# Minibinder edits against a DUF4625 domain-containing protein from a Chitinophagaceae bacterium

Target sequence: MRKLTLIYATISCMVLYSCDFKVGDKKPDLKVKTVSSQDNTTLNGAIIKNNIEVDATGVKVNEVYLVDADYKPLAENTARVGEKIHIVIKMDTGWVKENGKSFIGASEKILTSAGRVVVSADDIFKEQELTGLDPEDTKVISLSAIITQADPGIDKFEVQFKVWDKKGLGEVKGKYYFSLKKD

Starting binder sequence: MSKEVKLIKARLNGDSKEKQQEILDKLYAKAEELLKENPNLEPFIAYVQAKAGPHVNSVFAVSYKEKEENQ

This is the structural model for those sequences.
């Protein structure tokens, strides 16, 4: 009962013996496709956007990018006061499990361009240090940065982040930059 | 000269928005008291979050820097 087999045989026969059409075949020399205009950077097979700097050890990172508060891709690394920026880190594996749980930490620090520390959080998952996290929940981590009040004239920031295994050697760390928009 | 950055922080890991708002209100009240007692401080307000599945944890900070002396 293989209708597809009959279809394939018919197509094969027509295509193979249509080799006389090979002169008009869509050869690349008639059209040259240019390089994609995408802003992506590849690091060990990962897709890194938004000029984010990423260093990963013992964890496979698949994708890292910035989104706005509505989870739409961030075209420019900018936000207004009070607007969230999220870095999304998609990862595959690497966290040690104990009793079916993963025990990870996340740190985040926001600095001004002059090096003033605006906020520093040593472990944002500290409250889960005893119970752990479902390993599936650790495959996509979002870290958010929000400036709600800034000194006038300070509009450029560095965000440093790290996600690490509390039971092993895996970690993902890096940084990105963003600017505050004016009205 | 600007030398010291002081931070007061609050962690928001409660189950409800109402509890989170209570914690924020206390943080901002404490920040306002500090500014009244120390008018030479320059505040900066920011926060960070981390999300893993249903877990959304936040750390809010008010960062203070002493005003620079005339330098």

All structures and binding outcomes described here were computed, and none was measured.

## The second strand and its neighbours

Compared with the parent sequence, initially the starting binder, I45M with K65M produced much looser predicted binding. Binder Ile45, in the second strand, had made backbone hydrogen bonds with target Thr148 and Gln149, while Lys65, in the third, had rested against the similarly charged target Arg116. Replacing a β-branched residue may have weakened the strand pairing, but the variant could not be placed reliably, so neither edit could be blamed.

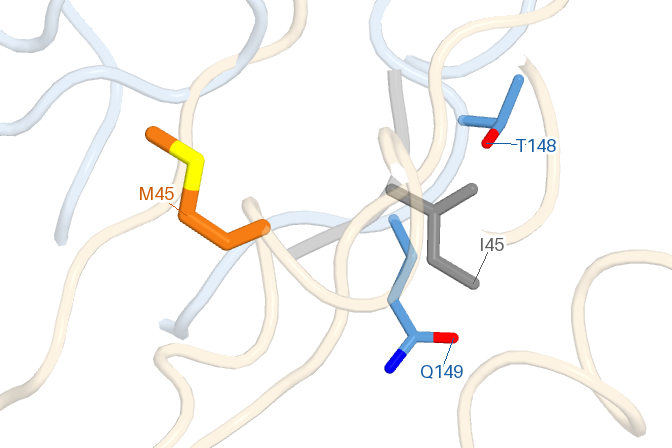
I45M overlaid on the parent's pose near target Thr148 and Gln149, with the old side chain gray, the new one orange and target residues blue. The close-ups each come from a single predicted structure, whose polar contacts are dashed; only those that persist from model to model count as bonds in the text.

Carrying A52K and K65M, the binder was predicted to bind far worse than the parent sequence. Binder Ala52 had touched target Phe125, where a long, charged lysine may fit poorly. Again no dependable pose emerged, and K65M, shared with the previous variant, could also have been responsible.

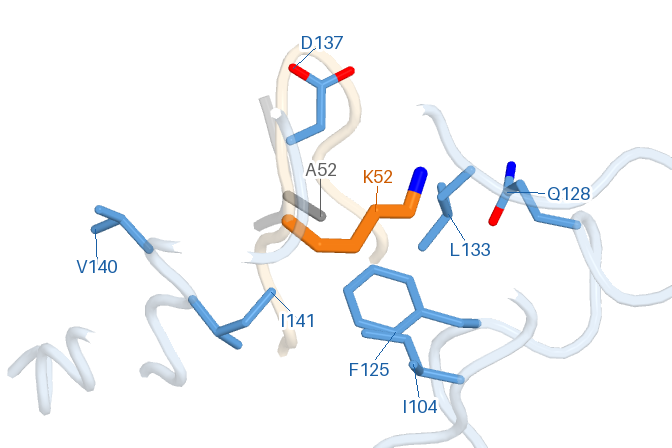
A52K overlaid on the parent's pose, with target residues including Phe125, Leu133 and Ile141.

As a result of V48L and A52W, predicted affinity fell sharply. Binder Val48 had nestled against target Glu108, Ile110 and Val119. Both edits added bulk to the same face of the strand, so crowding was plausible, although the modelled complex was too uncertain to show it.

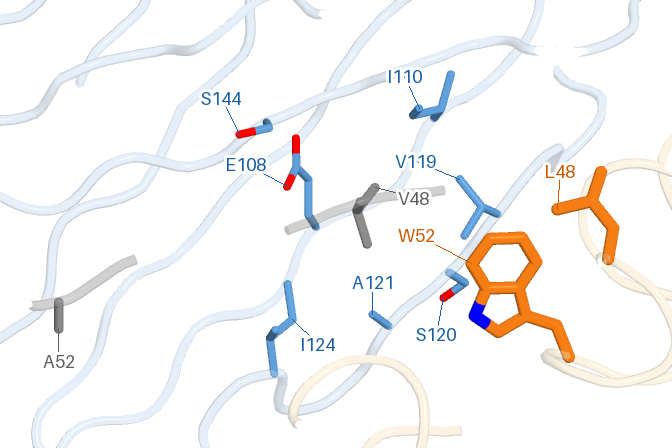
A52W and V48L overlaid on the parent's pose, with target residues including Glu108, Ile110, Val119 and Ile124.

According to the model, Y47F with K51L likely diminished binding greatly. Binder Tyr47 had lain against target Lys84 and Ile146, pairing with the latter's backbone, and Lys51 had paired with target Ser142. The edits removed a hydroxyl and a charge, but without a trustworthy pose the cause remained open.

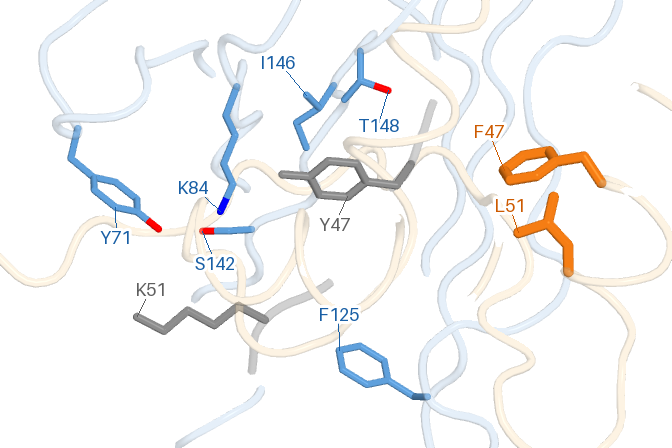
Y47F and K51L overlaid on the parent's pose, with target residues including Lys84, Ser142 and Ile146.

For the F44H and A46Q variant, binding was expected to decrease relative to the parent sequence. Binder Phe44 had filled a site formed by target Thr112, Arg116, Val118, Ala150, Asp151, Ile154 and Phe157, whereas His44 touched and hydrogen-bonded to target Gln149. Binder residue 46 exchanged target Val119 and Ile147 for Val118, and the binder shifted. Polar side chains probably suited these largely nonpolar sites less well. The starting sequence remained the parent.

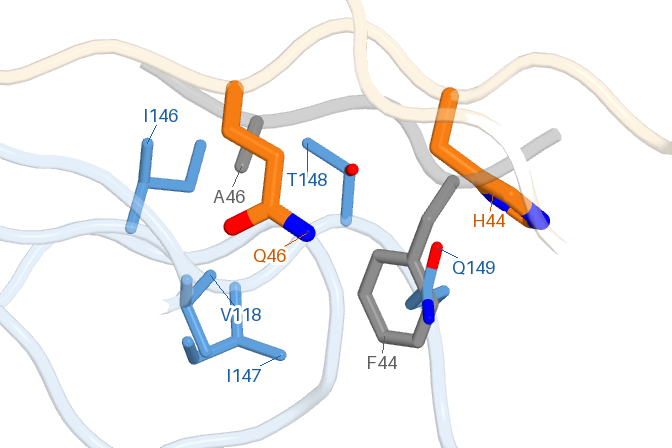
F44H and A46Q near target Val118, Ile147 and Gln149, with the old binder overlaid on the new pose.

## The N-terminal loop and first strand

V5A produced predicted binding equivalent to that of the parent sequence and was not retained. Binder Val5 had leaned on target Arg116, which alanine only grazed in a shifted pose. This loop contact therefore appeared to contribute little.

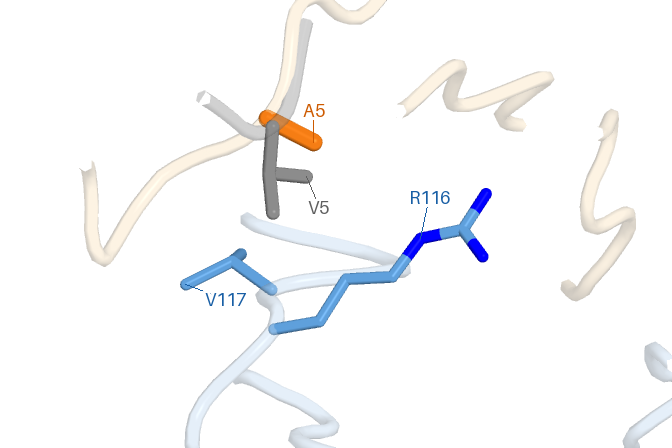
V5A near target Arg116 and Val117, with the old binder overlaid on the new pose.

Carrying K9Q, the binder was predicted to bind better, and this variant became the parent sequence. Gln9, in the first strand, preserved the lysine's hydrogen bond to the backbone of target Ser120 and also packed against that residue. A shorter, neutral donor may have fitted more closely. Elsewhere, binder Leu12 and Tyr28 gained contacts with the target's N-terminal segment, while binder Arg11 lost its salt bridge to target Glu127.

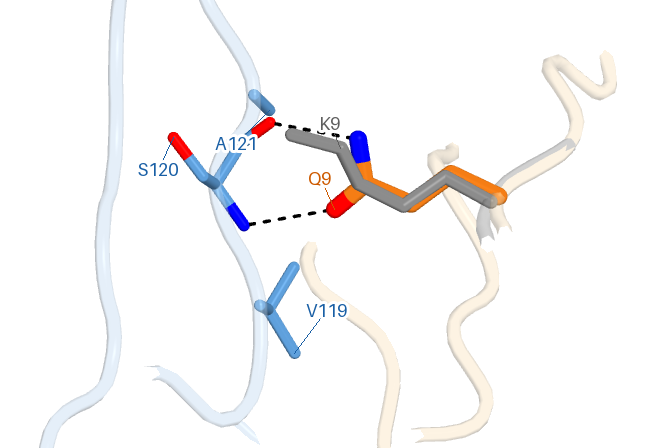
K9Q near target Val119, Ser120 and Ala121, with the old binder overlaid on the new pose.

With A10V and K51L, predicted affinity increased, and both edits were carried forward. Binder Ala10 had lacked a steady partner, but Val10 reached target Val15 as the pose shifted. Binder Leu51 kept the backbone pairing with target Ser142 and added packing against it. Extra nonpolar contact may have helped, though neither edit was isolated. Leucine's acceptance here suggested that Y47F, or its combination with K51L, lay behind the earlier loss.

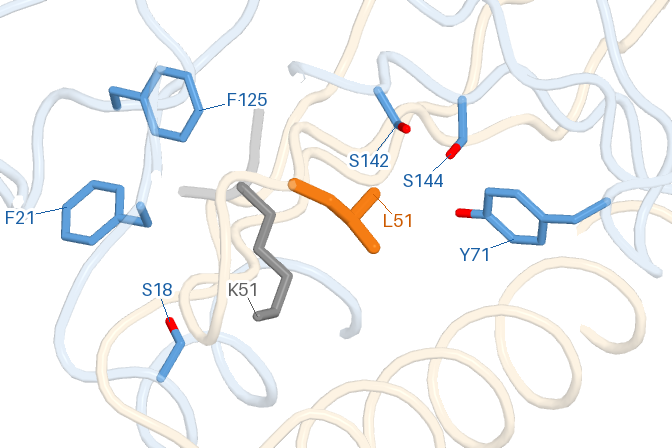
K51L with target residues including Tyr71, Phe125, Ser142 and Ser144.

## The helix and the strand-pairing edge

The model indicated that I23M likely had no effect on binding, and the parent sequence was kept. Ile23, in the binder's helix, had touched target Tyr17, whereas the more flexible methionine found no lasting partner. That contact seemed dispensable.

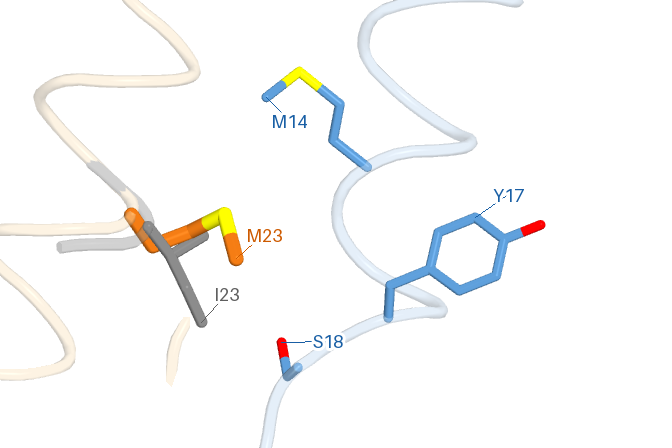
I23M near target Met14, Tyr17 and Ser18.

With A50G, binding was expected to fall far below that of the parent sequence, and the edit was discarded. Binder Ala50 had sat against target Ile124 and Phe125, which glycine scarcely reached, and the pose changed. Removing the methyl group probably left a hydrophobic gap and made the second strand more flexible. Binder Arg11 regained its salt bridge to target Glu127, evidently without compensating.

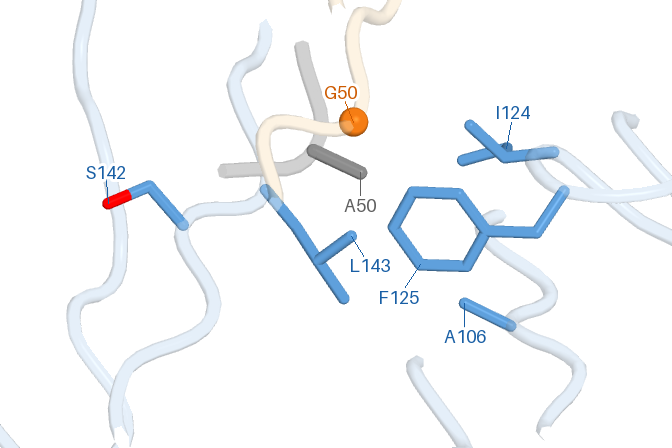
A50G with target residues including Ile124, Phe125 and Leu143.

Q49N with E66L produced much looser predicted binding than the parent sequence, and neither edit was kept. Binder Asn49 still paired with target Ser144 but lost glutamine's hydrogen bond to target Lys84, perhaps because it was too short. Binder Glu66 had only brushed target Leu4, and Leu66 had no consistent partner. The lost bond was a plausible cause, but E66L and the accompanying change in pose could not be excluded.

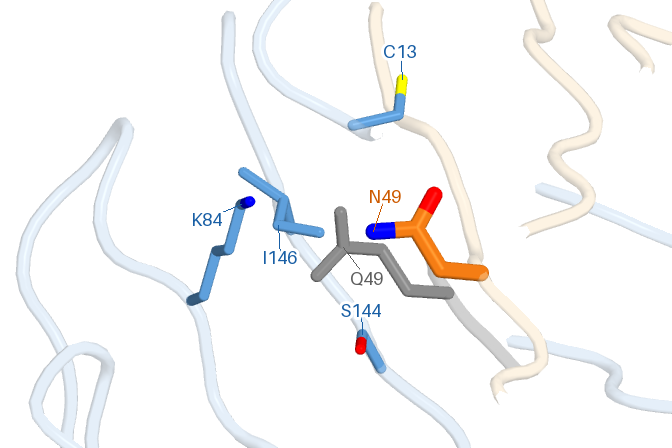
Q49N with target residues including Lys84, Ser144 and Ile146.

Carrying N13D and P43I, the binder was predicted to bind better, and this variant became the parent sequence. Binder Asp13 stayed against target Glu127, now with an unfavorable like charge, and Ile43 retained proline's backbone hydrogen bond with target Asp151. These contacts did not explain the gain. Isoleucine may have suited the second strand better than proline, and binder Tyr28 and His55 gained hydrogen bonds to target Thr148 and Gln128, respectively. Binder Val10 lost its contact with target Val15.

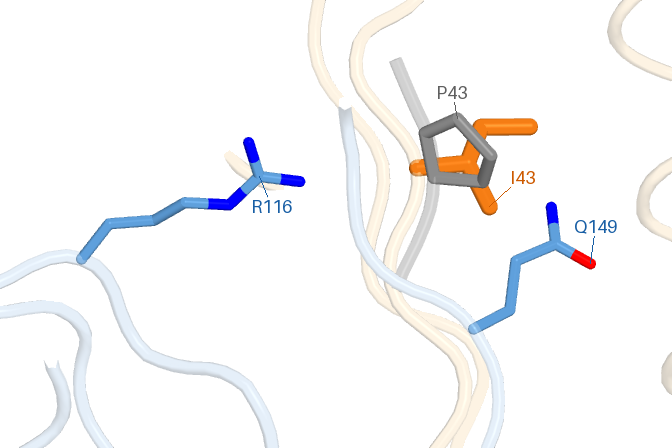
P43I near target Arg116 and Gln149.

## The third strand and nearby positions

With L7T and S63T, predicted affinity held, leaving the parent sequence unchanged. Binder Leu7 had merely skimmed target Val117, Val118 and Ser120, and Thr7 made no persistent contact. Binder Thr63 preserved serine's hydrogen bonds to target Arg116 and Val117 and added another to the Val118 backbone. That addition may have been offset by the loss of binder Gln9's bond to target Ser120.

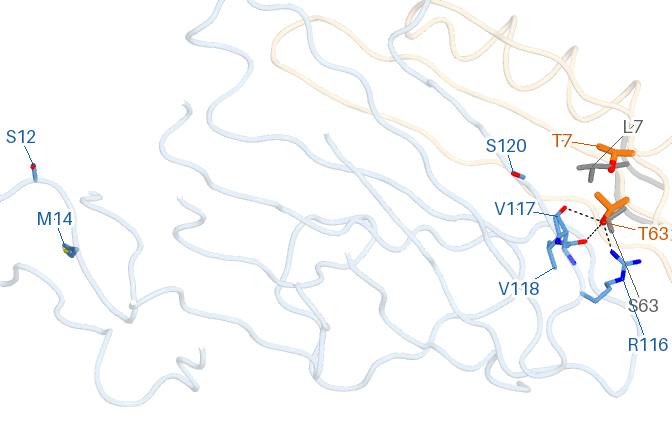
S63T and L7T with target residues including Arg116, Val117, Val118 and Ser120.

According to the model, A61N with K67R likely left binding unchanged, and these edits were not retained. Like alanine, binder Asn61 touched target Val119, and it also hydrogen-bonded to the Val118 backbone. In the binder's C-terminal loop, Arg67 formed a salt bridge with target Asp151, which lysine had hardly contacted. These gains may have been balanced by binder His55 and Asn57 losing hydrogen bonds to target Gln128 and Ile124, respectively.

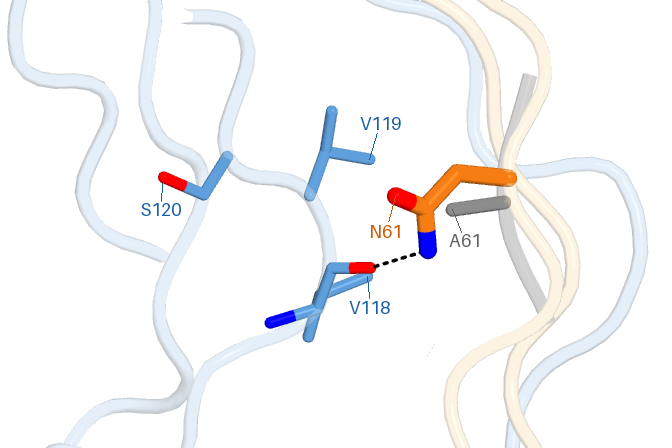
A61N near target Val118, Val119 and Ser120.

For the A61G variant, binding was expected to stay level with the parent sequence, which was again kept. Binder Gly61 nearly lost contact with target Val119, and binder Ala46 replaced Val48 against that residue. Since asparagine had also been tolerated, position 61 appeared far less dependent on its alanine than position 50.

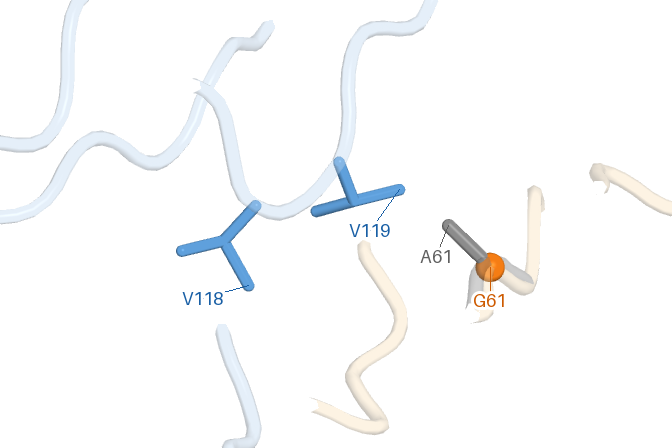
A61G near target Val118 and Val119.

## What the predictions favor at this interface

The best design carried K9Q, A10V, N13D, P43I and K51L. It was predicted to bind far better than the starting binder, with a confidently modelled interface.

Final binder sequence: MSKEVKLIQVRLDGDSKEKQQEILDKLYAKAEELLKENPNLEIFIAYVQALAGPHVNSVFAVSYKEKEENQ

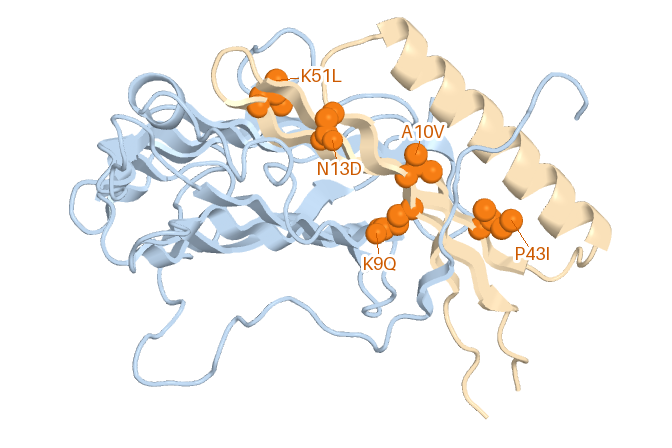
The final complex, with the target pale blue, the binder pale orange and side chains that differ from the start as orange spheres.

The predictions favor a binder whose second strand, from residue 43 to 51, pairs with the target backbone between Ser142 and Asp151. The clearest side-chain requirement was binder Ala50 against target Ile124 and Phe125. Paired edits gave less direct support for keeping binder Phe44 in the site around target Ile154 and Phe157, small nonpolar residues at 46, 48 and 52, and Ile45 and Tyr47 along the pairing edge. They likewise supported binder Gln49, long enough to reach target Lys84.

The model also preferred a neutral glutamine at binder position 9, beside target Ser120, and the pairs Val10 with Leu51 and Asp13 with Ile43. Binder positions 5, 7, 23, 61, 63 and 67 tolerated the edits tried, and added polar contacts there brought no net predicted gain. The predictions argue against glycine at binder position 50 and, more tentatively, against polar residues at 44 and 46, added bulk at 48 and 52, a shorter side chain at 49, and methionine at 65.